# Designing a minibinder against a DUF2007 protein

How does a small helical protein grip a surface that is both oily and charged? This site on a DUF2007 domain-containing protein from a Thermoleophilaceae bacterium mixes phenylalanines and a leucine with aspartates, an arginine and exposed backbone. A binder has to cover the nonpolar side chains without stranding the polar groups beside them.

Every structure and outcome here is computed, from models assessed at the interface, and none is measured.

Target sequence: MALFGRGRPRPPGPGDLHVGDFRFDDWETVADFADLQTAQAFAGQLTHLGIENALVADHELDRFGRGEIFLRVPGESYGDATVALDGLD

Starting binder, 92 residues: QKFELSEEQKRKLYYILKQNPKLFFYAMLNKVRKRLGRSRALSDEVYERMKKAFRRFYREVEREVRGEEDEEIAKELINEFYNELLEIVENA

Structure prediction before any mutation:
Amino acid sequence: MALFGRGRPRPPGPGDLHVGDFRFDDWETVADFADLQTAQAFAGQLTHLGIENALVADHELDRFGRGEIFLRVPGESYGDATVALDGLD
Amino acid sequence: QKFELSEEQKRKLYYILKQNPKLFFYAMLNKVRKRLGRSRALSDEVYERMKKAFRRFYREVEREVRGEEDEEIAKELINEFYNELLEIVENA
């Protein structure tokens, strides 16, 4: 059946913001932010360390990149991501 | 109010400052925002004041912190910077 499965994303990359993307609903949130620049700096750190991650939001950001943003990781990476961000957040 | 970062937080922040000053700056911004319960992004004016504070802080670190024996000085400067940022946001 699922050759046409809805919403299969391209693999998330650093800095990609996924708005209203339910595919990440089962990922674990390790940090939250009010602007895209800060979020991208944190996401970039996880990517640098080889930890898969995604930036997600429920709503589009404003034209200045402001809004509520969550940094999420697969559940199996939560411990590693938490350690990686310890002291930063 | 005056706030003290824990010794562990200061050590980790100093490590990040050495490796990635840009990440350090954004981490400090986010830490201050959350400490003060601000859910929204800071204004451009506040952001620019924080950047100016960071440049002064970084120059002071470069001048005062020359080797591993100066780690405690670095931690003191980081804590002072944290409190300066808190003051900037509180008075915004």
């Amino acid at each position: 059946m699922a050759l046409f499965g809805r919403g299969r994303p391209r693999p998330p990359g650093p800095g990609d913001l996924h708005v209203g993307d339910f595919r990440f609903d089962d990922w674990e949130t390790v940090a939250d932010f009010a602007d895209l620049q800060t979020a991208q700096a944190f996401a970039g750190q996880l990517t640098h360390l080889g930890i898969e991650n995604a930036l997600v939001a429920d709503h589009e950001l404003d034209r200045f990149g402001r809004g509520e943003i969550f940094l999420r990781v697969p559940g199996e990476s939560y411990g590693d991501a938490t350690v990686a961000l310890d002291g930063l957040d | 109010q005056k706030f003290e970062l824990s010794e562990e937080q200061k050590r980790k922040l100093y490590y990040i400052l050495k490796q990635n000053p840009k990440l350090f700056f954004y981490a400090m911004l986010n830490k201050v925002r959350k400490r003060l319960g601000r859910s929204r992004a800071l204004s451009d004016e506040v952001y620019e004041r924080m950047k100016k504070a960071f440049r002064r802080f970084y120059r002071e670190v470069e001048r005062e912190v020359r080797g591993e024996e100066d780690e405690e000085i670095a931690k003191e400067l980081i804590n002072e910077f944290y409190n300066e940022l808190l003051e900037i946001v509180e008075n915004a």

Each trial changes the binder and compares it with the parent, the best design so far.

## Trial 1

Changing asparagine 30 to arginine, in helix 2, reduces predicted binding. Asn30 lies against the target's Phe33 and Thr38 and hydrogen-bonds to Asp89. With arginine, the binder cannot be placed reliably. Its charge might suit Asp89, but the side chain is probably too long for this spot.

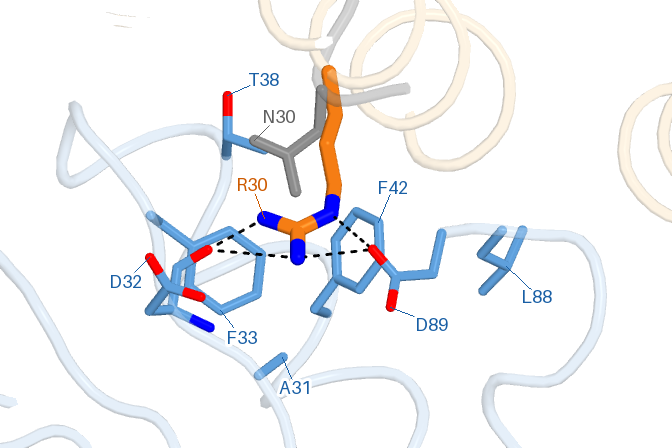
Asparagine 30 to arginine near target Phe33, Thr38 and Asp89, with the old side chain gray, the new one orange and target residues blue. Here and below, any dashes link polar atoms that lie close in one sampled model; some don't hold up in repeat predictions, and the text doesn't count them.

## Trial 2

With alanine 41 to glycine and lysine 51 to glutamate, predicted affinity rises. The binder's loop residue 41 gives up its contact with target Arg66 and now just brushes Ala34. Position 51, in helix 3, has no lasting contact either way. The contacts do not explain the gain, and both changes enter the parent.

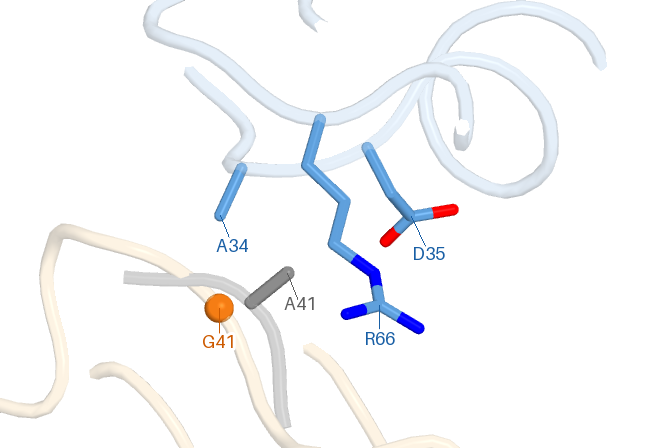
Alanine 41 to glycine near target Ala34, Asp35 and Arg66.

## Trial 3

Aspartate 44 to glycine plus tyrosine 47 to tryptophan is expected to give a much weaker binder. These helix 3 residues supply a salt bridge to target Arg66 and a hydrogen bond to Asp35. The variant has no trustworthy placement. Glycine may loosen the helix, or tryptophan may crowd the interface.

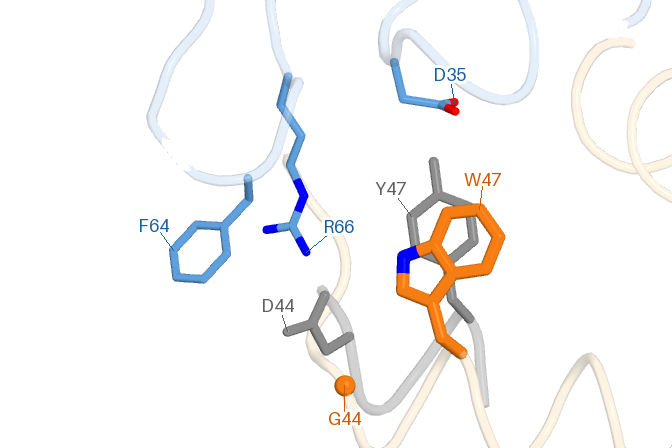
Aspartate 44 to glycine and tyrosine 47 to tryptophan, overlaid on the parent's pose, near target Asp35, Phe64 and Arg66.

## Trial 4

This trial combines glutamate 8 to aspartate, lysine 31 to proline and tyrosine 47 to isoleucine. Predicted affinity falls sharply, and the model finds no convincing complex. Position 8 stays negative, and isoleucine cannot replace Tyr47's bond to target Asp35. Proline is a plausible culprit, since it disrupts helices and removes Lys31's hydrogen bonds to the backbone of target Gly87 and Asp89.

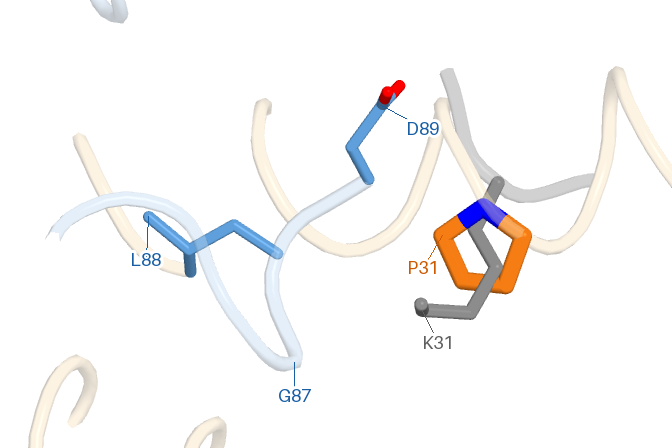
Lysine 31 to proline, overlaid on the parent's pose, near target Gly87, Leu88 and Asp89.

## Trial 5

Lysine 34 to asparagine with aspartate 44 to phenylalanine is predicted to be very harmful. Lys34, in helix 2, forms salt bridges with target Asp32 and Asp89 and bonds to the Asp32 backbone, while Asp44 pairs with Arg66. Both charges disappear, and the binding geometry becomes uncertain. Either change could be responsible.

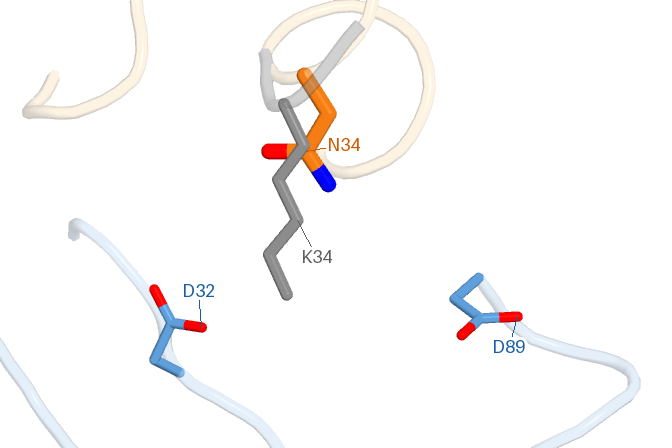
Lysine 34 to asparagine beside target Asp32 and Asp89.

## Trial 6

After lysine 34 to histidine and aspartate 44 to tyrosine, predicted binding is essentially unchanged. His34 only grazes target Asp32, Tyr44 finds no regular partner, and the binder's Lys31 loses its bond to Gly87. The contacts leave this tolerance unexplained, but the salt bridges are evidently not always essential. The parent stays.

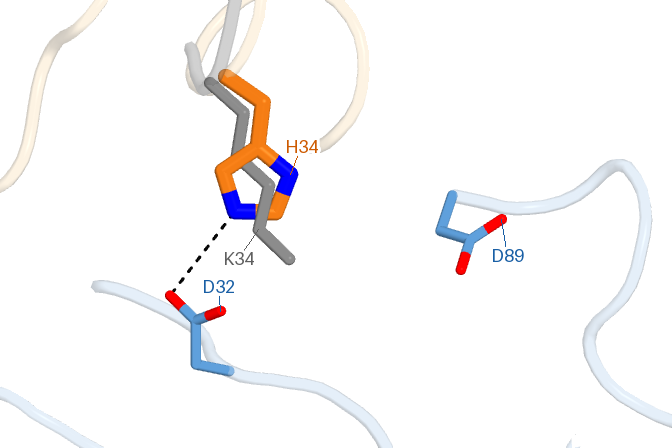
Lysine 34 to histidine beside target Asp32 and Asp89.

## Trial 7

Predicted affinity is far lower with leucine 23 to glutamine. From helix 2, Leu23 nestles among the target's Ala41, Phe42, Gln45 and Leu88. The glutamine variant yields no dependable pose, probably because a polar amide is costly to bury in this largely oily patch.

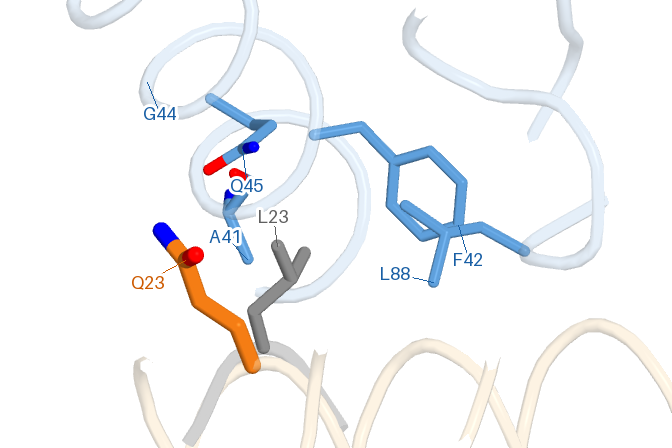
Leucine 23 to glutamine, overlaid on the parent's pose, near target Ala41, Phe42, Gln45 and Leu88.

## Trial 8

Leucine 23 to tyrosine is predicted to be harmless. The ring keeps contact with target Phe42, Gln45 and Leu88 but loses Ala41, and the binder's Leu13 now reaches Leu88. A large, mostly nonpolar ring seems an adequate substitute, though the parent retains leucine.

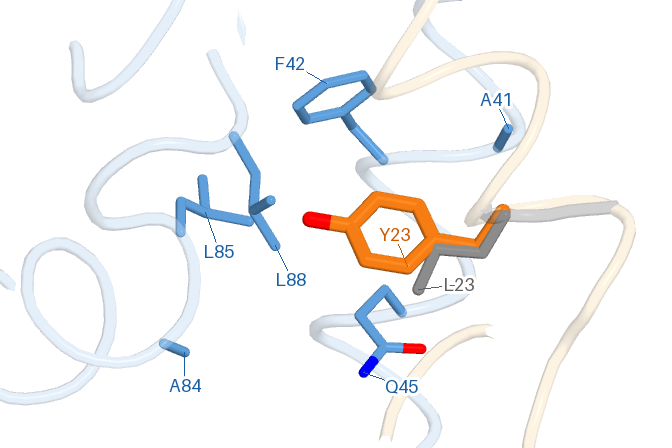
Leucine 23 to tyrosine, with the old binder overlaid on the new pose, near target Ala41, Phe42, Gln45 and Leu88.

## Trial 9

Lysine 12 to arginine, in helix 1, improves predicted binding. Lys12 rests on target Asp86 and forms a salt bridge with it. Arg12 instead hydrogen-bonds to the backbone of Val83, Ala84 and Asp86. Its guanidinium group has several donors, which likely suit the carbonyls exposed where the target's helix ends. Arg12 is carried forward.

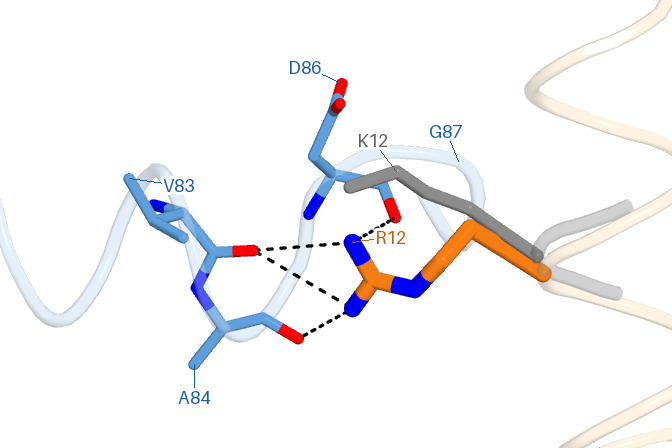
Lysine 12 to arginine beside target Val83, Ala84 and Asp86.

## Trial 10

Lysine 34 to methionine makes predicted affinity fall steeply, leaving no credible pose. Methionine has similar reach but cannot reproduce the salt bridges to target Asp32 and Asp89 or the bond to the Asp32 backbone. Since histidine passed in trial 6, the trouble may be placing a nonpolar group between two acids.

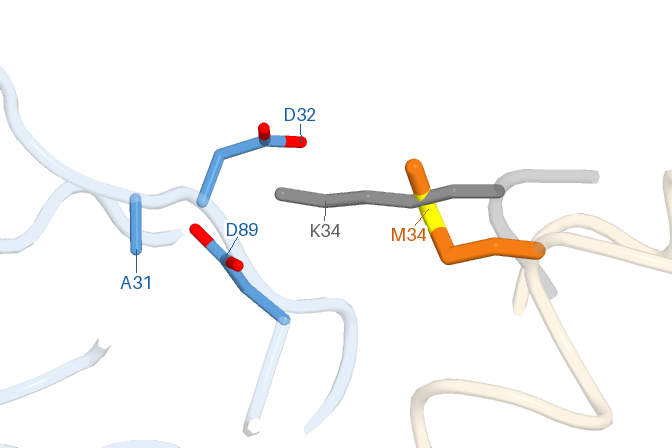
Lysine 34 to methionine beside target Asp32 and Asp89.

## Trial 11

Glutamate 8 to arginine together with tyrosine 47 to methionine is expected to make a stronger binder. In helix 1, Glu8 sits near the like charge of target Asp86, whereas Arg8 forms a salt bridge with it. Arg12 also gains contact with Leu88, while Met47 gives up the bond to Asp35. Turning repulsion into attraction is an appealing explanation, though it is not tested alone. Both changes are kept.

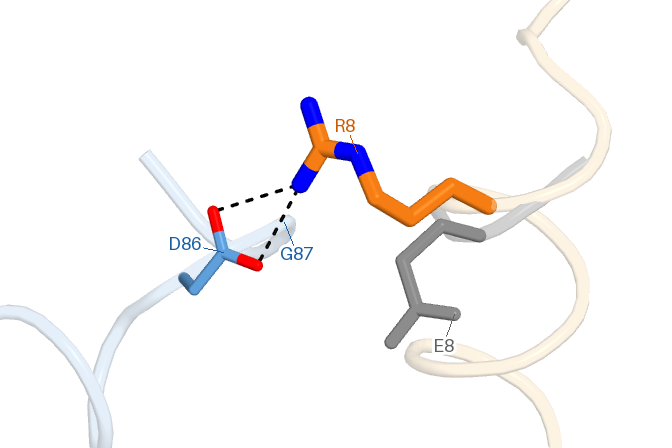
Glutamate 8 to arginine near target Asp86 and Gly87.

## Trial 12

With arginine 12 to tyrosine and serine 43 to glycine, predicted binding is greatly reduced. Tyr12 still covers target Gly87 and Leu88 and bonds to the Ala84 backbone, but loses the Asp86 bond and the positive charge. Loop position 43 skims Arg66 as before. The binder's Tyr26 gains a bond to Gln37, while Asn30 loses one to Asp32. Losing arginine may matter most, though glycine could also loosen the loop.

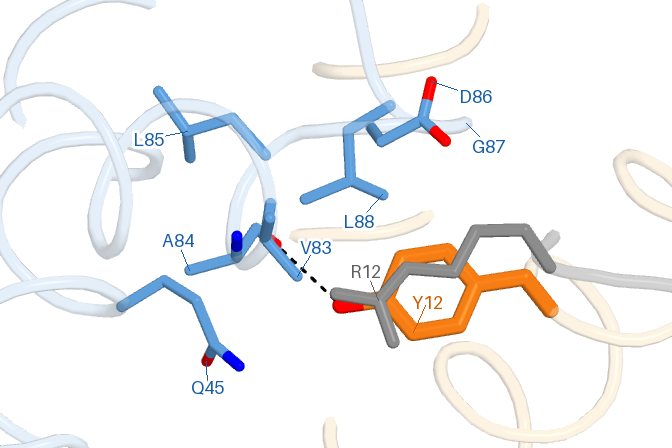
Arginine 12 to tyrosine near target Ala84, Asp86, Gly87 and Leu88.

## Trial 13

Aspartate 44 to glutamate is predicted to be helpful. The salt bridge to target Arg66 gives way to packing against Phe64. The extra methylene probably lets the side chain reach the ring, and glutamate also suits helices better. Glu44 joins the parent.

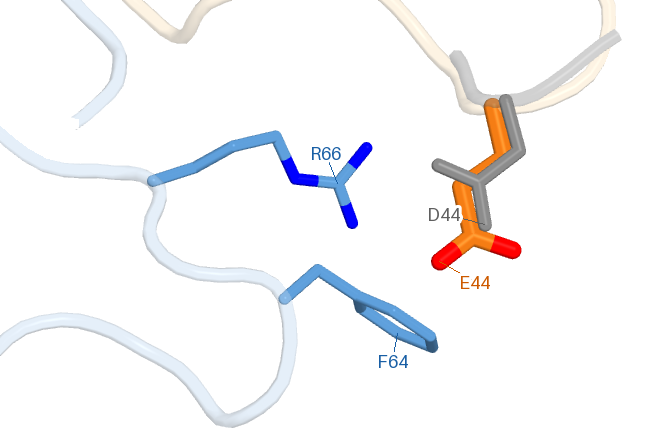
Aspartate 44 to glutamate near target Phe64 and Arg66.

## Trial 14

For leucine 23 to histidine, predicted affinity is much lower. The binder shifts, with His23 touching target Ala41 and Gly44 and bonding to Gln45, but leaving Phe42 and Leu88. Its Tyr15, Ile16 and Gln19 gain contacts at target His48 or Gln45, while Arg12, Ala27 and Asn30 each lose one. Like glutamine, histidine appears too polar here.

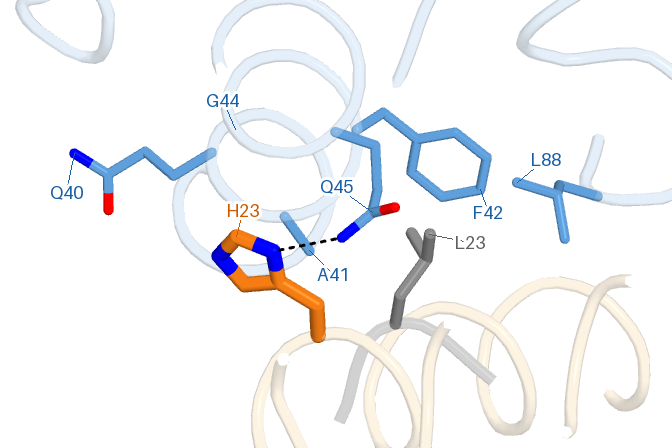
Leucine 23 to histidine near target Ala41, Phe42, Gly44, Gln45 and Leu88.

## Trial 15

Glutamine 9 to phenylalanine, serine 39 to leucine and glutamate 44 to glutamine together are expected to give a far weaker binder. Phe9 in helix 1 and Leu39 in the loop make only glancing contacts, and Gln44 leaves target Phe64. The binder's Lys34 gains a bond to Asp89, but Arg12, Ala27 and Asn30 again lose contacts. The added nonpolar groups seem to bury too little to compensate.

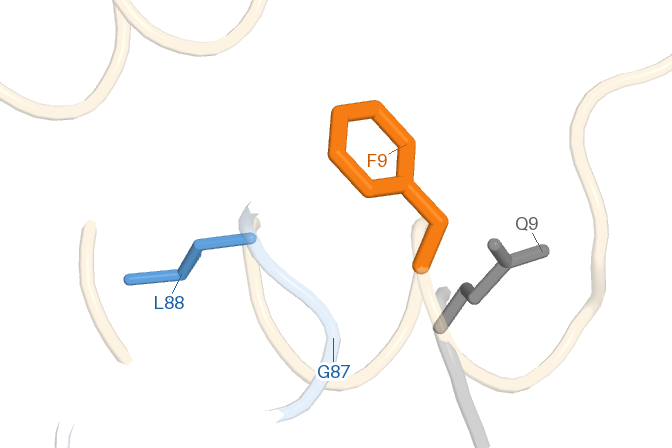
Glutamine 9 to phenylalanine near target Gly87 and Leu88.

## Trial 16

Predicted affinity falls with leucine 23 to phenylalanine and leucine 42 to tyrosine. Phe23 keeps all four of leucine's partners, but in the loop, Tyr42 loses a backbone hydrogen bond with target Arg66. The binder's Asn30 and Arg33 gain contacts, while Arg12 parts from target Gly87 and Ala27 from Leu88. Either larger ring could be unsettling the fit.

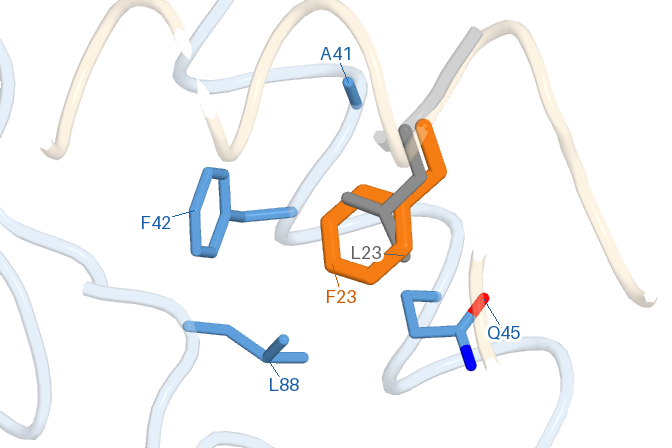
Leucine 23 to phenylalanine among target Ala41, Phe42, Gln45 and Leu88.

## Trial 17

The combination of isoleucine 16 to glycine, lysine 31 to phenylalanine and lysine 34 to leucine is predicted to be severely harmful. No reliable complex emerges. Glycine removes the helix 1 side chain resting on target Leu88, and the lysine replacements cannot bond to Gly87, Asp32 or Asp89. Leu34 recalls trial 10, but all three may contribute.

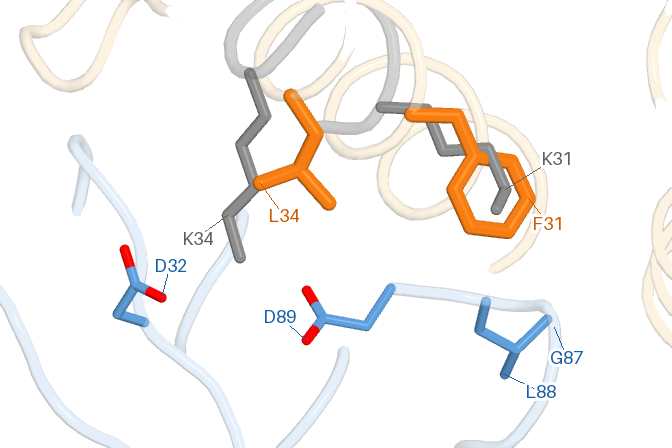
Lysine 31 to phenylalanine and lysine 34 to leucine, overlaid on the parent's pose, near target Asp32, Gly87, Leu88 and Asp89.

## Trial 18

Pairing leucine 23 to phenylalanine with asparagine 30 to histidine strongly reduces predicted binding. Phe23 again keeps its partners. His30 trades hydrogen bonds to target Asp32 and Asp89 for packing against Phe33, Phe42 and Asp89. The binder's Ala27 loses target Phe42 and Leu88, and Arg12 loses Gly87. Two bigger residues flanking Ala27 may prop it away from the surface.

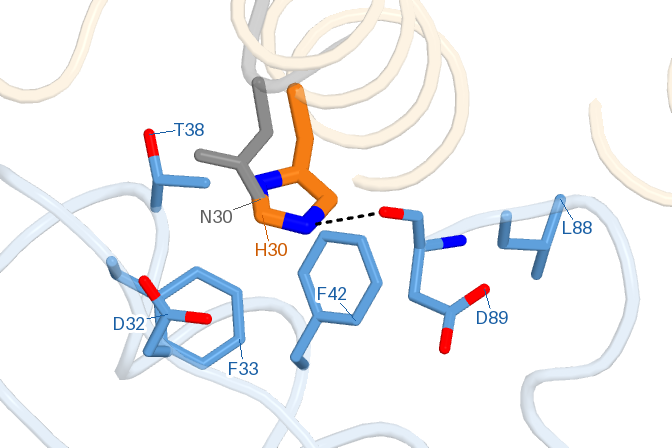
Asparagine 30 to histidine near target Asp32, Phe33, Phe42 and Asp89.

## Trial 19

With leucine 13 to asparagine, asparagine 30 to histidine and leucine 42 to phenylalanine, predicted affinity is higher. Asn13, in helix 1, turns a faint contact into a hydrogen bond with the target's Gly87 backbone. His30 packs as in trial 18, and the binder's Phe42 preserves the backbone bond with Arg66. Lys31 and Arg33 gain bonds to the target's backbone, while Lys34 keeps only its Asp32 salt bridge. All three changes are kept. His30 evidently depends on context, and no single change can claim the gain.

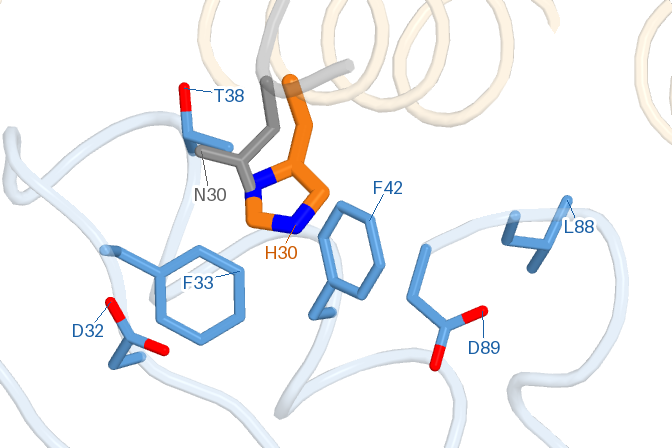
Asparagine 30 to histidine among target Phe33, Thr38, Phe42 and Asp89.

## What this target wants

Trial 19 gives the best design overall, with a confidently modelled interface and predicted binding far stronger than at the start.

Final binder: QKFELSERQKRRNYYILKQNPKLFFYAMLHKVRKRLGRSRGFSEEVMERMEKAFRRFYREVEREVRGEEDEEIAKELINEFYNELLEIVENA

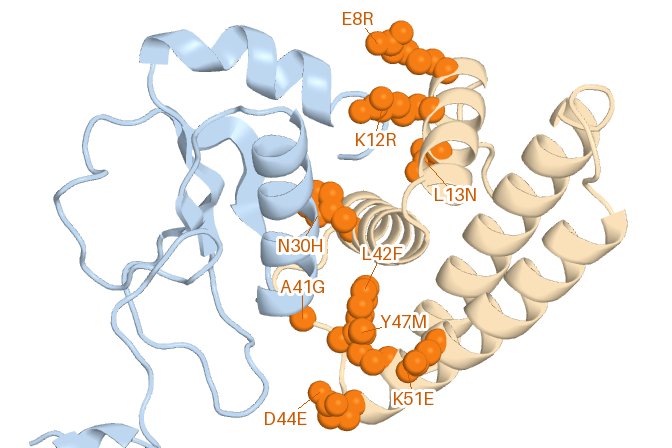
The final complex, with the target pale blue, the binder pale orange and the changed side chains as orange spheres.

The predictions favor a nonpolar center on the target's Phe42 and Leu88, built from the binder's Ile16, Ala27 and a leucine, or comparably a tyrosine, at 23. Beside it, the binder's Tyr26 bonds to target Gln37, and position 30 takes asparagine or, in suitable company, histidine.

Around that center, they favor positive charges and hydrogen-bond donors. The binder's Arg8, Arg12, Asn13 and Lys31 engage target Asp86 and the nearby backbone, while Arg33 and Lys34 pair with Asp32. Glutamate at binder position 44 reaches target Phe64, and the loop backbone at 42 bonds with Arg66.

The predictions argue against glutamine or histidine at binder position 23, arginine at 30 and nonpolar residues at 34. With less certainty, they discourage proline or glycine at helical contact positions, and enlarging 23 and 30 together.